Substitutions in a minibinder against a nuclear transport factor 2 family protein

The binder covers a surface made of a helix, several strands and the adjoining loops of its target, a nuclear transport factor 2 family protein from Actinomycetota. The target sequence may represent one domain of that protein.

Target sequence: MSHKELIDRHRAAILAGDYDALMATYAEDAAIVSAMANAVGHEAIRGWYEYTPEGTFNGFQEVQSAEHDNVYALIWKTDSMPFSTDTFVVENGKIVRQTVAISTFS

Starting binder, 94 residues: SDEAEVYGGIGLLMFFSDAIPPEKAEKIKEKLENTKDPKLKKLAIKVLRKAAELFVKGKLKSEEDIEEVIEALIKGDEKSLEKALKLLEEIENQ

A model of the two together, with the target as the first chain:
Amino acid sequence: MSHKELIDRHRAAILAGDYDALMATYAEDAAIVSAMANAVGHEAIRGWYEYTPEGTFNGFQEVQSAEHDNVYALIWKTDSMPFSTDTFVVENGKIVRQTVAISTFS
Amino acid sequence: SDEAEVYGGIGLLMFFSDAIPPEKAEKIKEKLENTKDPKLKKLAIKVLRKAAELFVKGKLKSEEDIEEVIEALIKGDEKSLEKALKLLEEIENQ
């Protein structure tokens, strides 16, 4: 499975609110790291997505992506977030590390 | 679970990354992690979730209102949190 296919599954799970499918894309010891919040392990990562406000991902569009070795970078936007990024580190078909930065209209 | 709830609350701080100084975000994280009273923890997360929702919708724009919410989350007492929640509910209904 390509890194693009894995990240597409990750996105589809988020948009569908399918947290079992979402967690299947993460390694057991995966971590999300951001300037404001860290989520380590499946319980923390699931909670982090489950608490996202309804409608946050309305109008989701992939703007650009790039890949080098086991690192996949994604630029995306939504109706409320004009520029956001994820970077994923992938090992053995699973996300092991992820960084997130969002920007909102302010 | 309590862990999922805390991490869910902490994750909501991402929506305020452009609106609050990093040191205040860190204080909110520490307050959420260290609050042992389940009632206060749930109230703080409710305030944070409503604020994030309104911020994403573009309804929470006033620097004064954002600061009141941020300071209530840092203080973390019932009176401050309830006042912030009432403010957010008023904004929502406008």

On the target, the helix presents E43, A44, G47, W48 and Y51, the strands A37, V100 and I102, and the loops M36, P53, T56 and T104. The binder meets them mainly through its helices 1 and 3. All structures and binding outcomes described here are computed predictions, not measurements. Each candidate carries one substitution in the binder and is compared with the parent, the best design up to that point.

(1) F15I replaces a helix 1 phenylalanine that lies against target P53, T56 and I102. The result is a large predicted gain, and the candidate becomes the parent. Isoleucine only grazes those residues and T104, but binder E3 now reaches target A44, binder I10 meets target M36, and binder Y7 hydrogen-bonds to the backbone of target N38. Removing the ring may let the whole helix seat better.

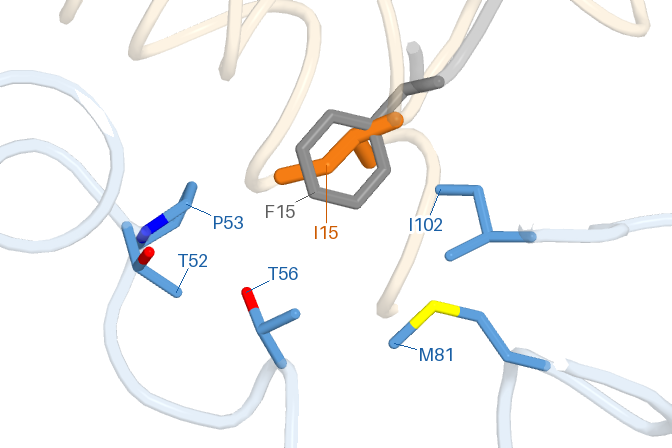
F15I near target P53, T56 and I102, with the old side chain in gray, the new one in orange and target residues in blue. These views use one predicted model apiece and draw its polar contacts as dashes; some don't hold up in repeat predictions, and the text doesn't count them.

(2) F55K puts lysine in helix 3 where phenylalanine rests on target T104. Computed binding goes down, and the parent stays. Lysine hydrogen-bonds to T104, while the distant binder Y7 loses its hold on target N38 and A39. A flexible, charged side chain probably supports this edge less well than a ring.

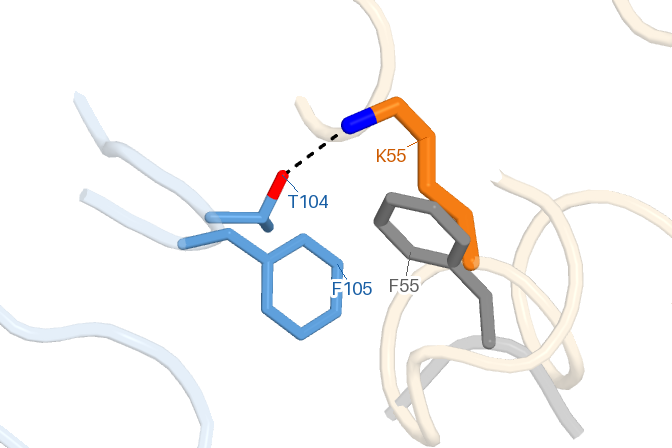
F55K beside target T104 and F105.

(3) S17A removes the hydroxyl from a helix 1 serine that only brushes target M36. The modelled interface deteriorates sharply, so the substitution is dropped. Alanine touches M36 just as lightly, and binder E3 and M14 lose target A44 and A101, respectively. The contacts do not explain so large an effect.

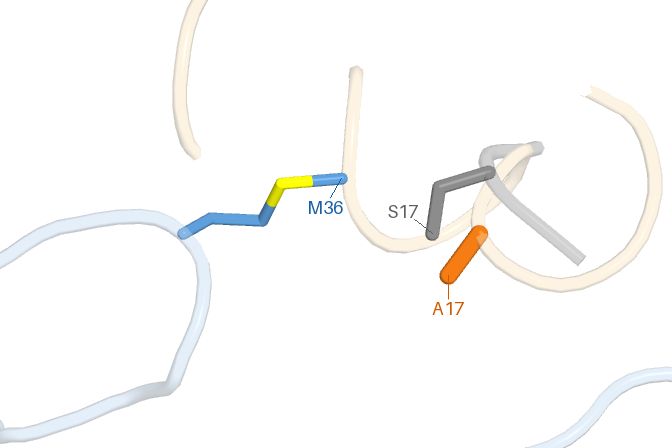
S17A next to target M36.

(4) Y7H changes the helix 1 tyrosine that contacts target A39 and A44 and hydrogen-bonds to the N38 backbone. It is predicted to impair binding and is not kept. Histidine lies against target E43 and A44 without that bond, and binder I10 leaves target M36 and A37. The shorter ring seems unable to bridge the target's helix and strand.

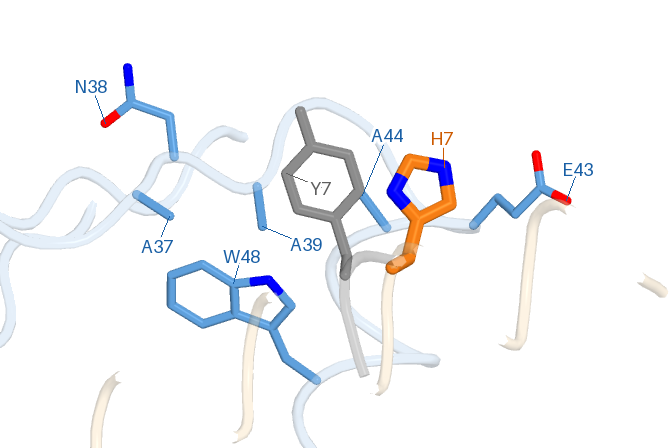
Y7H among target N38, A39, E43 and A44.

(5) A4I enlarges a helix 1 alanine in light contact with target E43, G47 and Y51. A predicted loss follows, leaving the parent in place. Isoleucine presses on target R46 and G47, while binder Y7 separates from target N38 and A39. The added bulk probably displaces the start of helix 1.

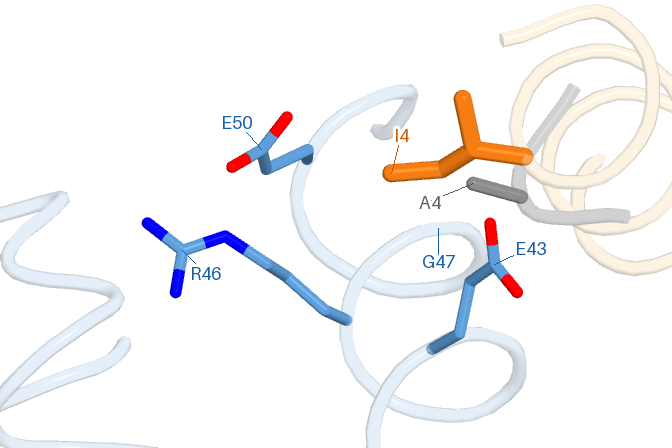
A4I facing target E43, R46 and G47.

(6) G8H adds a ring to a helix 1 glycine that skims target G47, W48 and Y51. Computed binding falls steeply, and glycine is retained. Histidine contacts target Y51, but binder E5 and L12 both lose that residue. The two helices likely approach too closely here to admit the side chain.

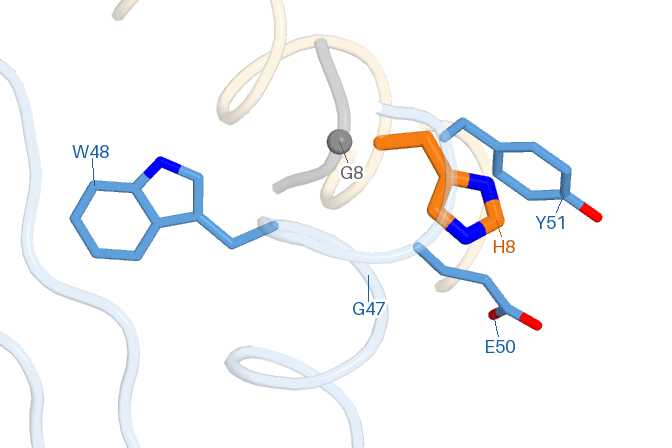
G8H opposite target G47, W48 and Y51.

(7) I15H replaces the isoleucine sitting loosely among target P53, T56, I102 and T104. The predicted loss is large, and isoleucine stays. Histidine leans on target I102, while binder I10 loses target M36 and binder E53 loses target P53. Together with the original phenylalanine, this suggests that rings fit the site poorly, and partly burying a polar one may add a further cost.

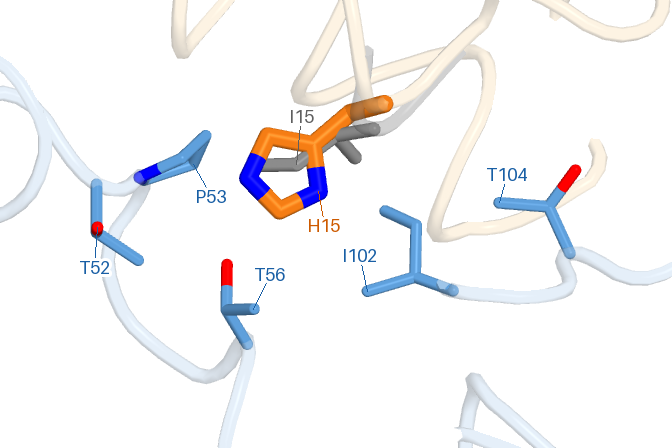
I15H near target P53, T56, I102 and T104.

(8) V56L lengthens a helix 3 valine that touches target S80. The modelled interface improves, making this candidate the parent. Leucine keeps S80 and also reaches target T56, although binder D18 loses target S103. Its extra length plausibly covers more of these loops, and leucine also suits a helix better than valine.

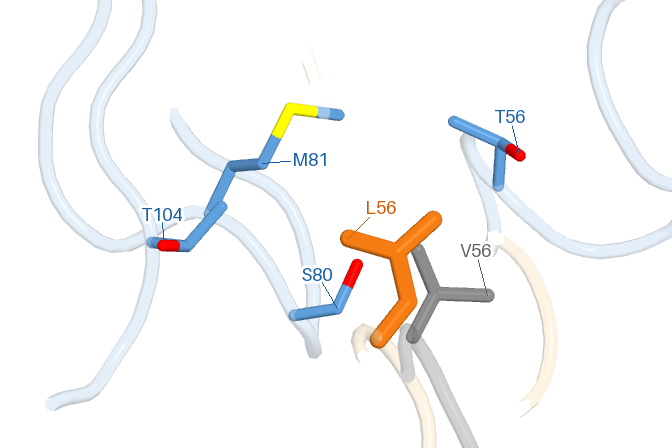
V56L beside target T56 and S80.

(9) F55K is now made next to binder L56, again replacing the ring that rests on target T104. Computed binding goes down, and the parent is unchanged. Lysine once more hydrogen-bonds to T104, while binder Y7 loses its bond to target N38 and binder L12 leaves target Y51. In both backgrounds, the polar contact appears to be a poor trade for aromatic packing.

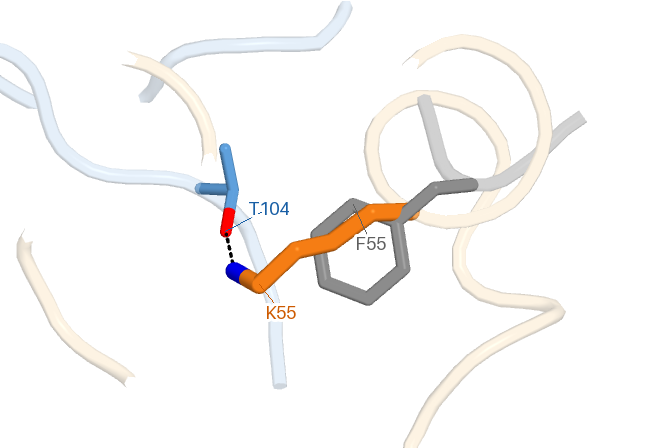
F55K with target T104.

(10) K29S shortens a helix 2 lysine that hydrogen-bonds to the backbone of target M36. This is predicted to impair binding severely and is discarded. Serine makes no lasting contact with the target. Lysine's length probably matters, since it delivers a donor to a backbone carbonyl that serine cannot reach.

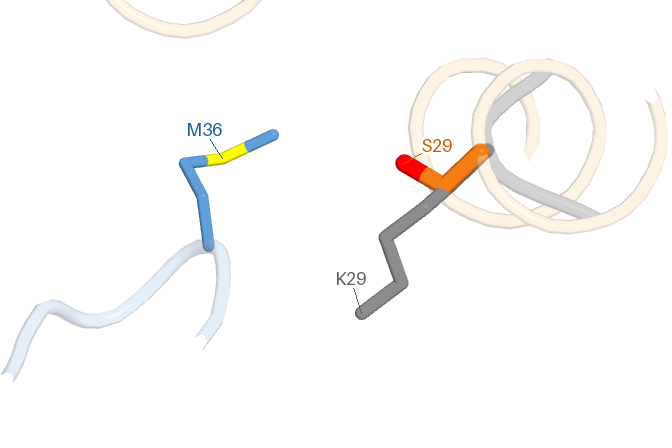
K29S near target M36.

(11) E5N alters a helix 1 glutamate lying against target Y51. The modelled interface deteriorates markedly, so glutamate remains. Asparagine hydrogen-bonds to Y51, but binder S1 no longer packs against target E43 and binder E3 loses target A44. The shorter side chain may cover the tyrosine less well or destabilize the first turn of the helix.

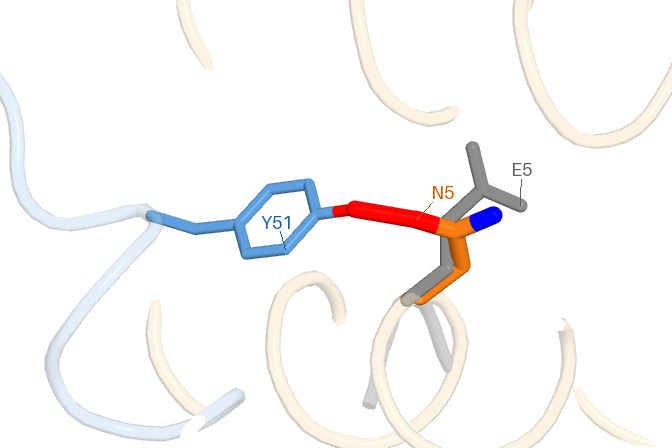
E5N against target Y51.

(12) M14E introduces a charge in helix 1 where methionine nestles against target W48, V100, A101 and I102. Computed binding is essentially unchanged, and methionine is kept. Glutamate contacts target M36, W48 and I102, and hydrogen-bonds to S34 and the backbone of A35 and M36. These polar partners may offset the cost of placing a carboxylate in a largely hydrophobic pocket.

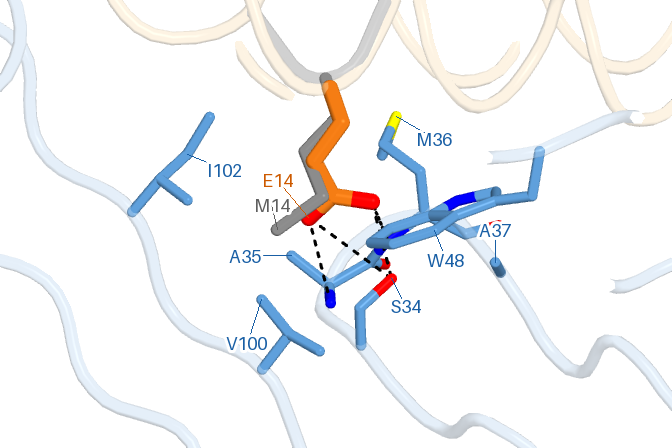
M14E among target S34, A35, M36, W48, V100 and I102.

(13) A52W places tryptophan at a helix 3 alanine that scarcely meets target P53. A large predicted loss rules it out as a parent. Tryptophan spreads over target P53, T56, M81 and T104 and hydrogen-bonds to T56, yet at the far end binder S1, E3 and Y7 all lose contacts. The ring probably acts as a wedge, gaining local contact at the expense of the overall fit.

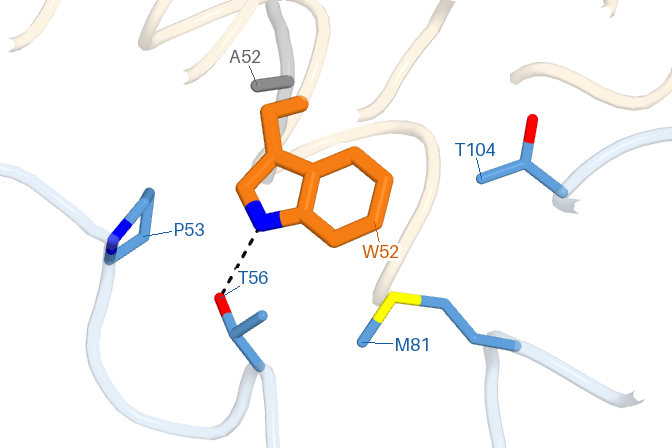
A52W among target P53, T56, M81 and T104.

(14) E53R reverses the charge of a helix 3 glutamate that touches target P53. The modelled interface holds about level, and the parent stands. Arginine touches the same proline. That contact likely uses the aliphatic stem common to both side chains, and no salt bridge to nearby target E54 appears.

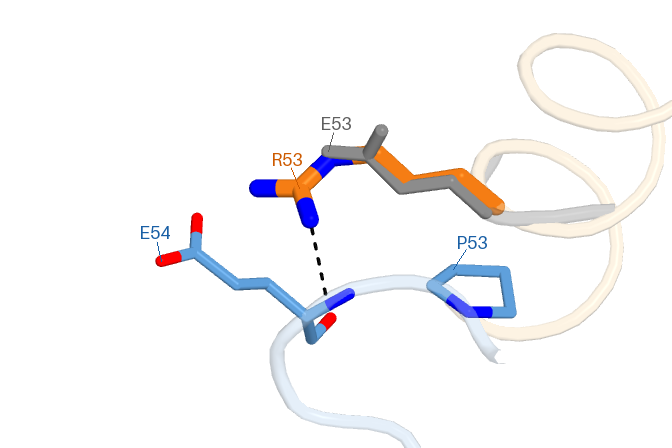
E53R near target P53 and E54.

(15) G8V puts a branched side chain on the glycine that lightly contacts target G47, W48 and Y51. Computed binding drops sharply, and the substitution is set aside. No reliable bound arrangement emerges, so new contacts cannot be assigned. Since nonpolar valine and polar histidine both fare poorly, lack of room is the likely cause.

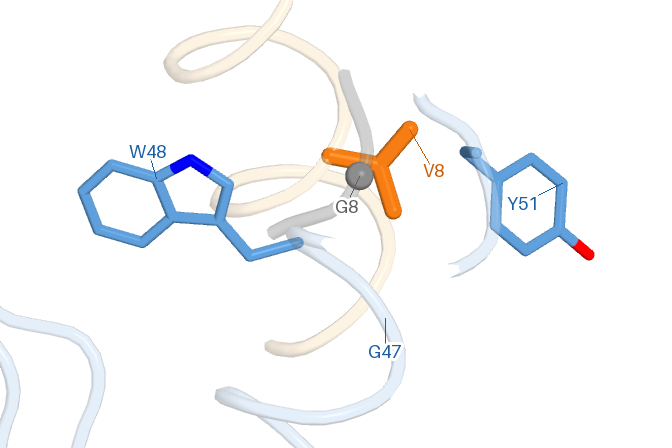
G8V facing target G47, W48 and Y51.

(16) I10L moves the branch point of a helix 1 side chain that lies against target M36 and A37. It is predicted to improve binding and is carried forward as the parent. Leucine keeps only A37, binder M14 picks up target M36, and binder Y7 gives up its bond to target N38. A better shape fit or leucine's greater helix preference could be responsible, but the contacts do not settle it.

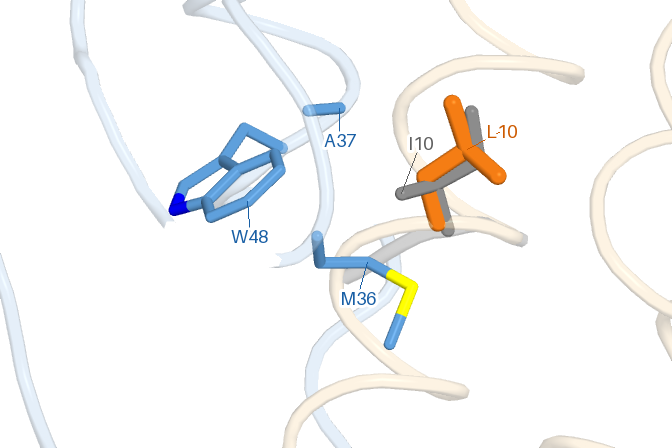
I10L near target M36, A37 and W48.

(17) R49M replaces a helix 3 arginine that rests on target P53 and hydrogen-bonds to the backbone of target Y51 and T52. The outcome is a predicted loss, so arginine is retained. Methionine contacts target Y51 and P53 but cannot donate hydrogen bonds. Exposed carbonyls at the end of the target helix probably favor the guanidinium group.

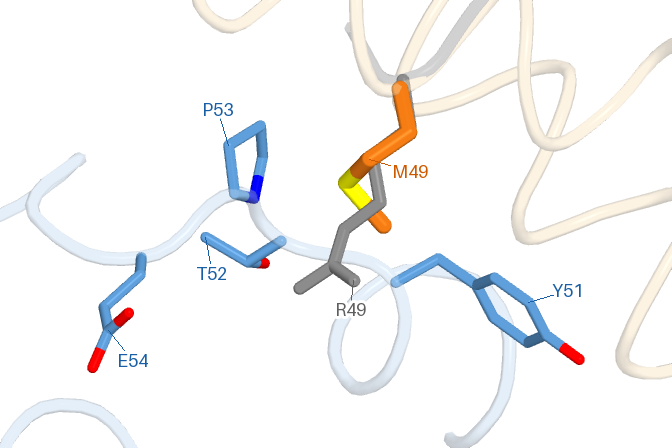
R49M beside target Y51, T52 and P53.

(18) G8E places an acidic side chain at the glycine bordering target G47, W48 and Y51. The modelled interface deteriorates greatly, and glycine stays. As with valine, the binder finds no dependable placement. Aromatic, branched and charged replacements all giving large predicted losses points to crowding as the shared problem.

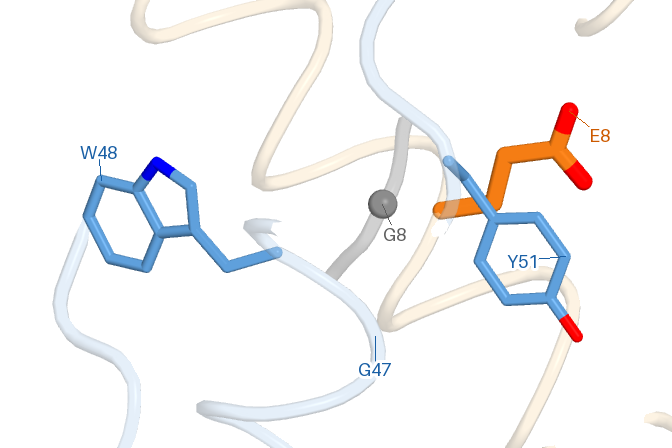
G8E opposite target G47, W48 and Y51.

(19) E53K substitutes lysine for the glutamate in contact with target P53. There is no clear predicted gain or loss, and the parent is kept. Lysine preserves the proline contact, as arginine does, suggesting that the sign of the charge matters little here.

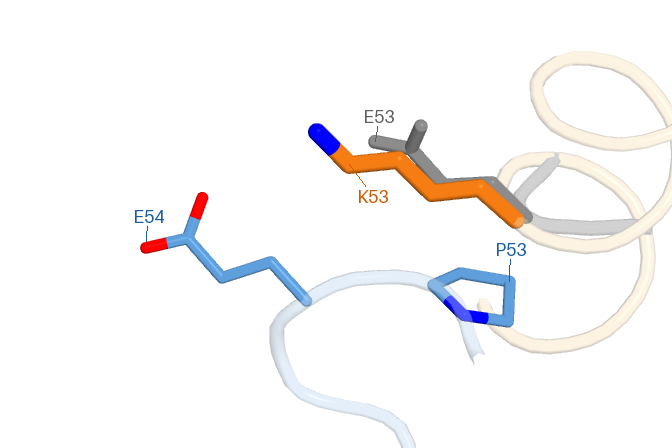
E53K near target P53 and E54.

The best design overall is candidate 16, which combines F15I, V56L and I10L. It shows a large predicted gain over the starting binder, and its interface is modelled with confidence.

Final binder: SDEAEVYGGLGLLMIFSDAIPPEKAEKIKEKLENTKDPKLKKLAIKVLRKAAELFLKGKLKSEEDIEEVIEALIKGDEKSLEKALKLLEEIENQ

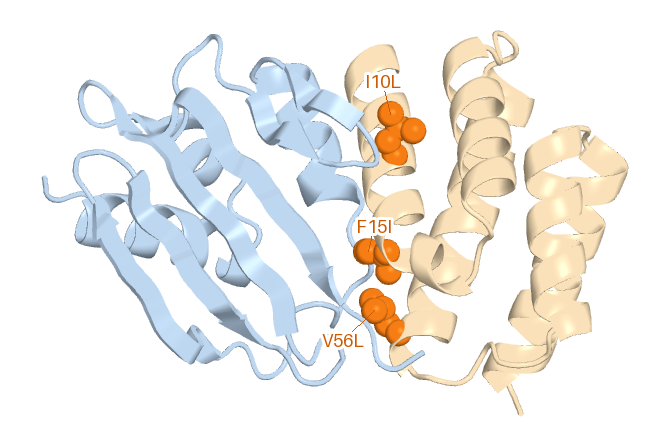
The whole final complex, with the target in pale blue, the binder in pale orange and the side chains that differ from the start as orange spheres.

The predictions favor a binder whose helix 1 sits close against the target, with glycine at position 8 opposite target G47, W48 and Y51 and a small residue at position 4. Along that helix they favor E5 against target Y51, Y7 across target A39 and A44, L10 on target A37, and a ring-free aliphatic residue, I15, by target I102. Binder M14 occupies the pocket at target W48, V100 and I102, where glutamate does about as well, apparently by finding polar partners. Serine is preferred to alanine at binder position 17 for reasons that remain unclear.

Beyond helix 1, the predictions favor long hydrogen-bond donors aimed at the target backbone: binder K29 to target M36, and binder R49 to target Y51 and T52. They also favor hydrophobic cover of the loops, with binder F55 on target T104 and binder L56 on target T56 and S80, while binder position 53 accepts a long side chain of either charge. They weigh against added bulk at binder positions 4, 8 and 52, and against trading the packing of E5 or F55 for a hydrogen bond.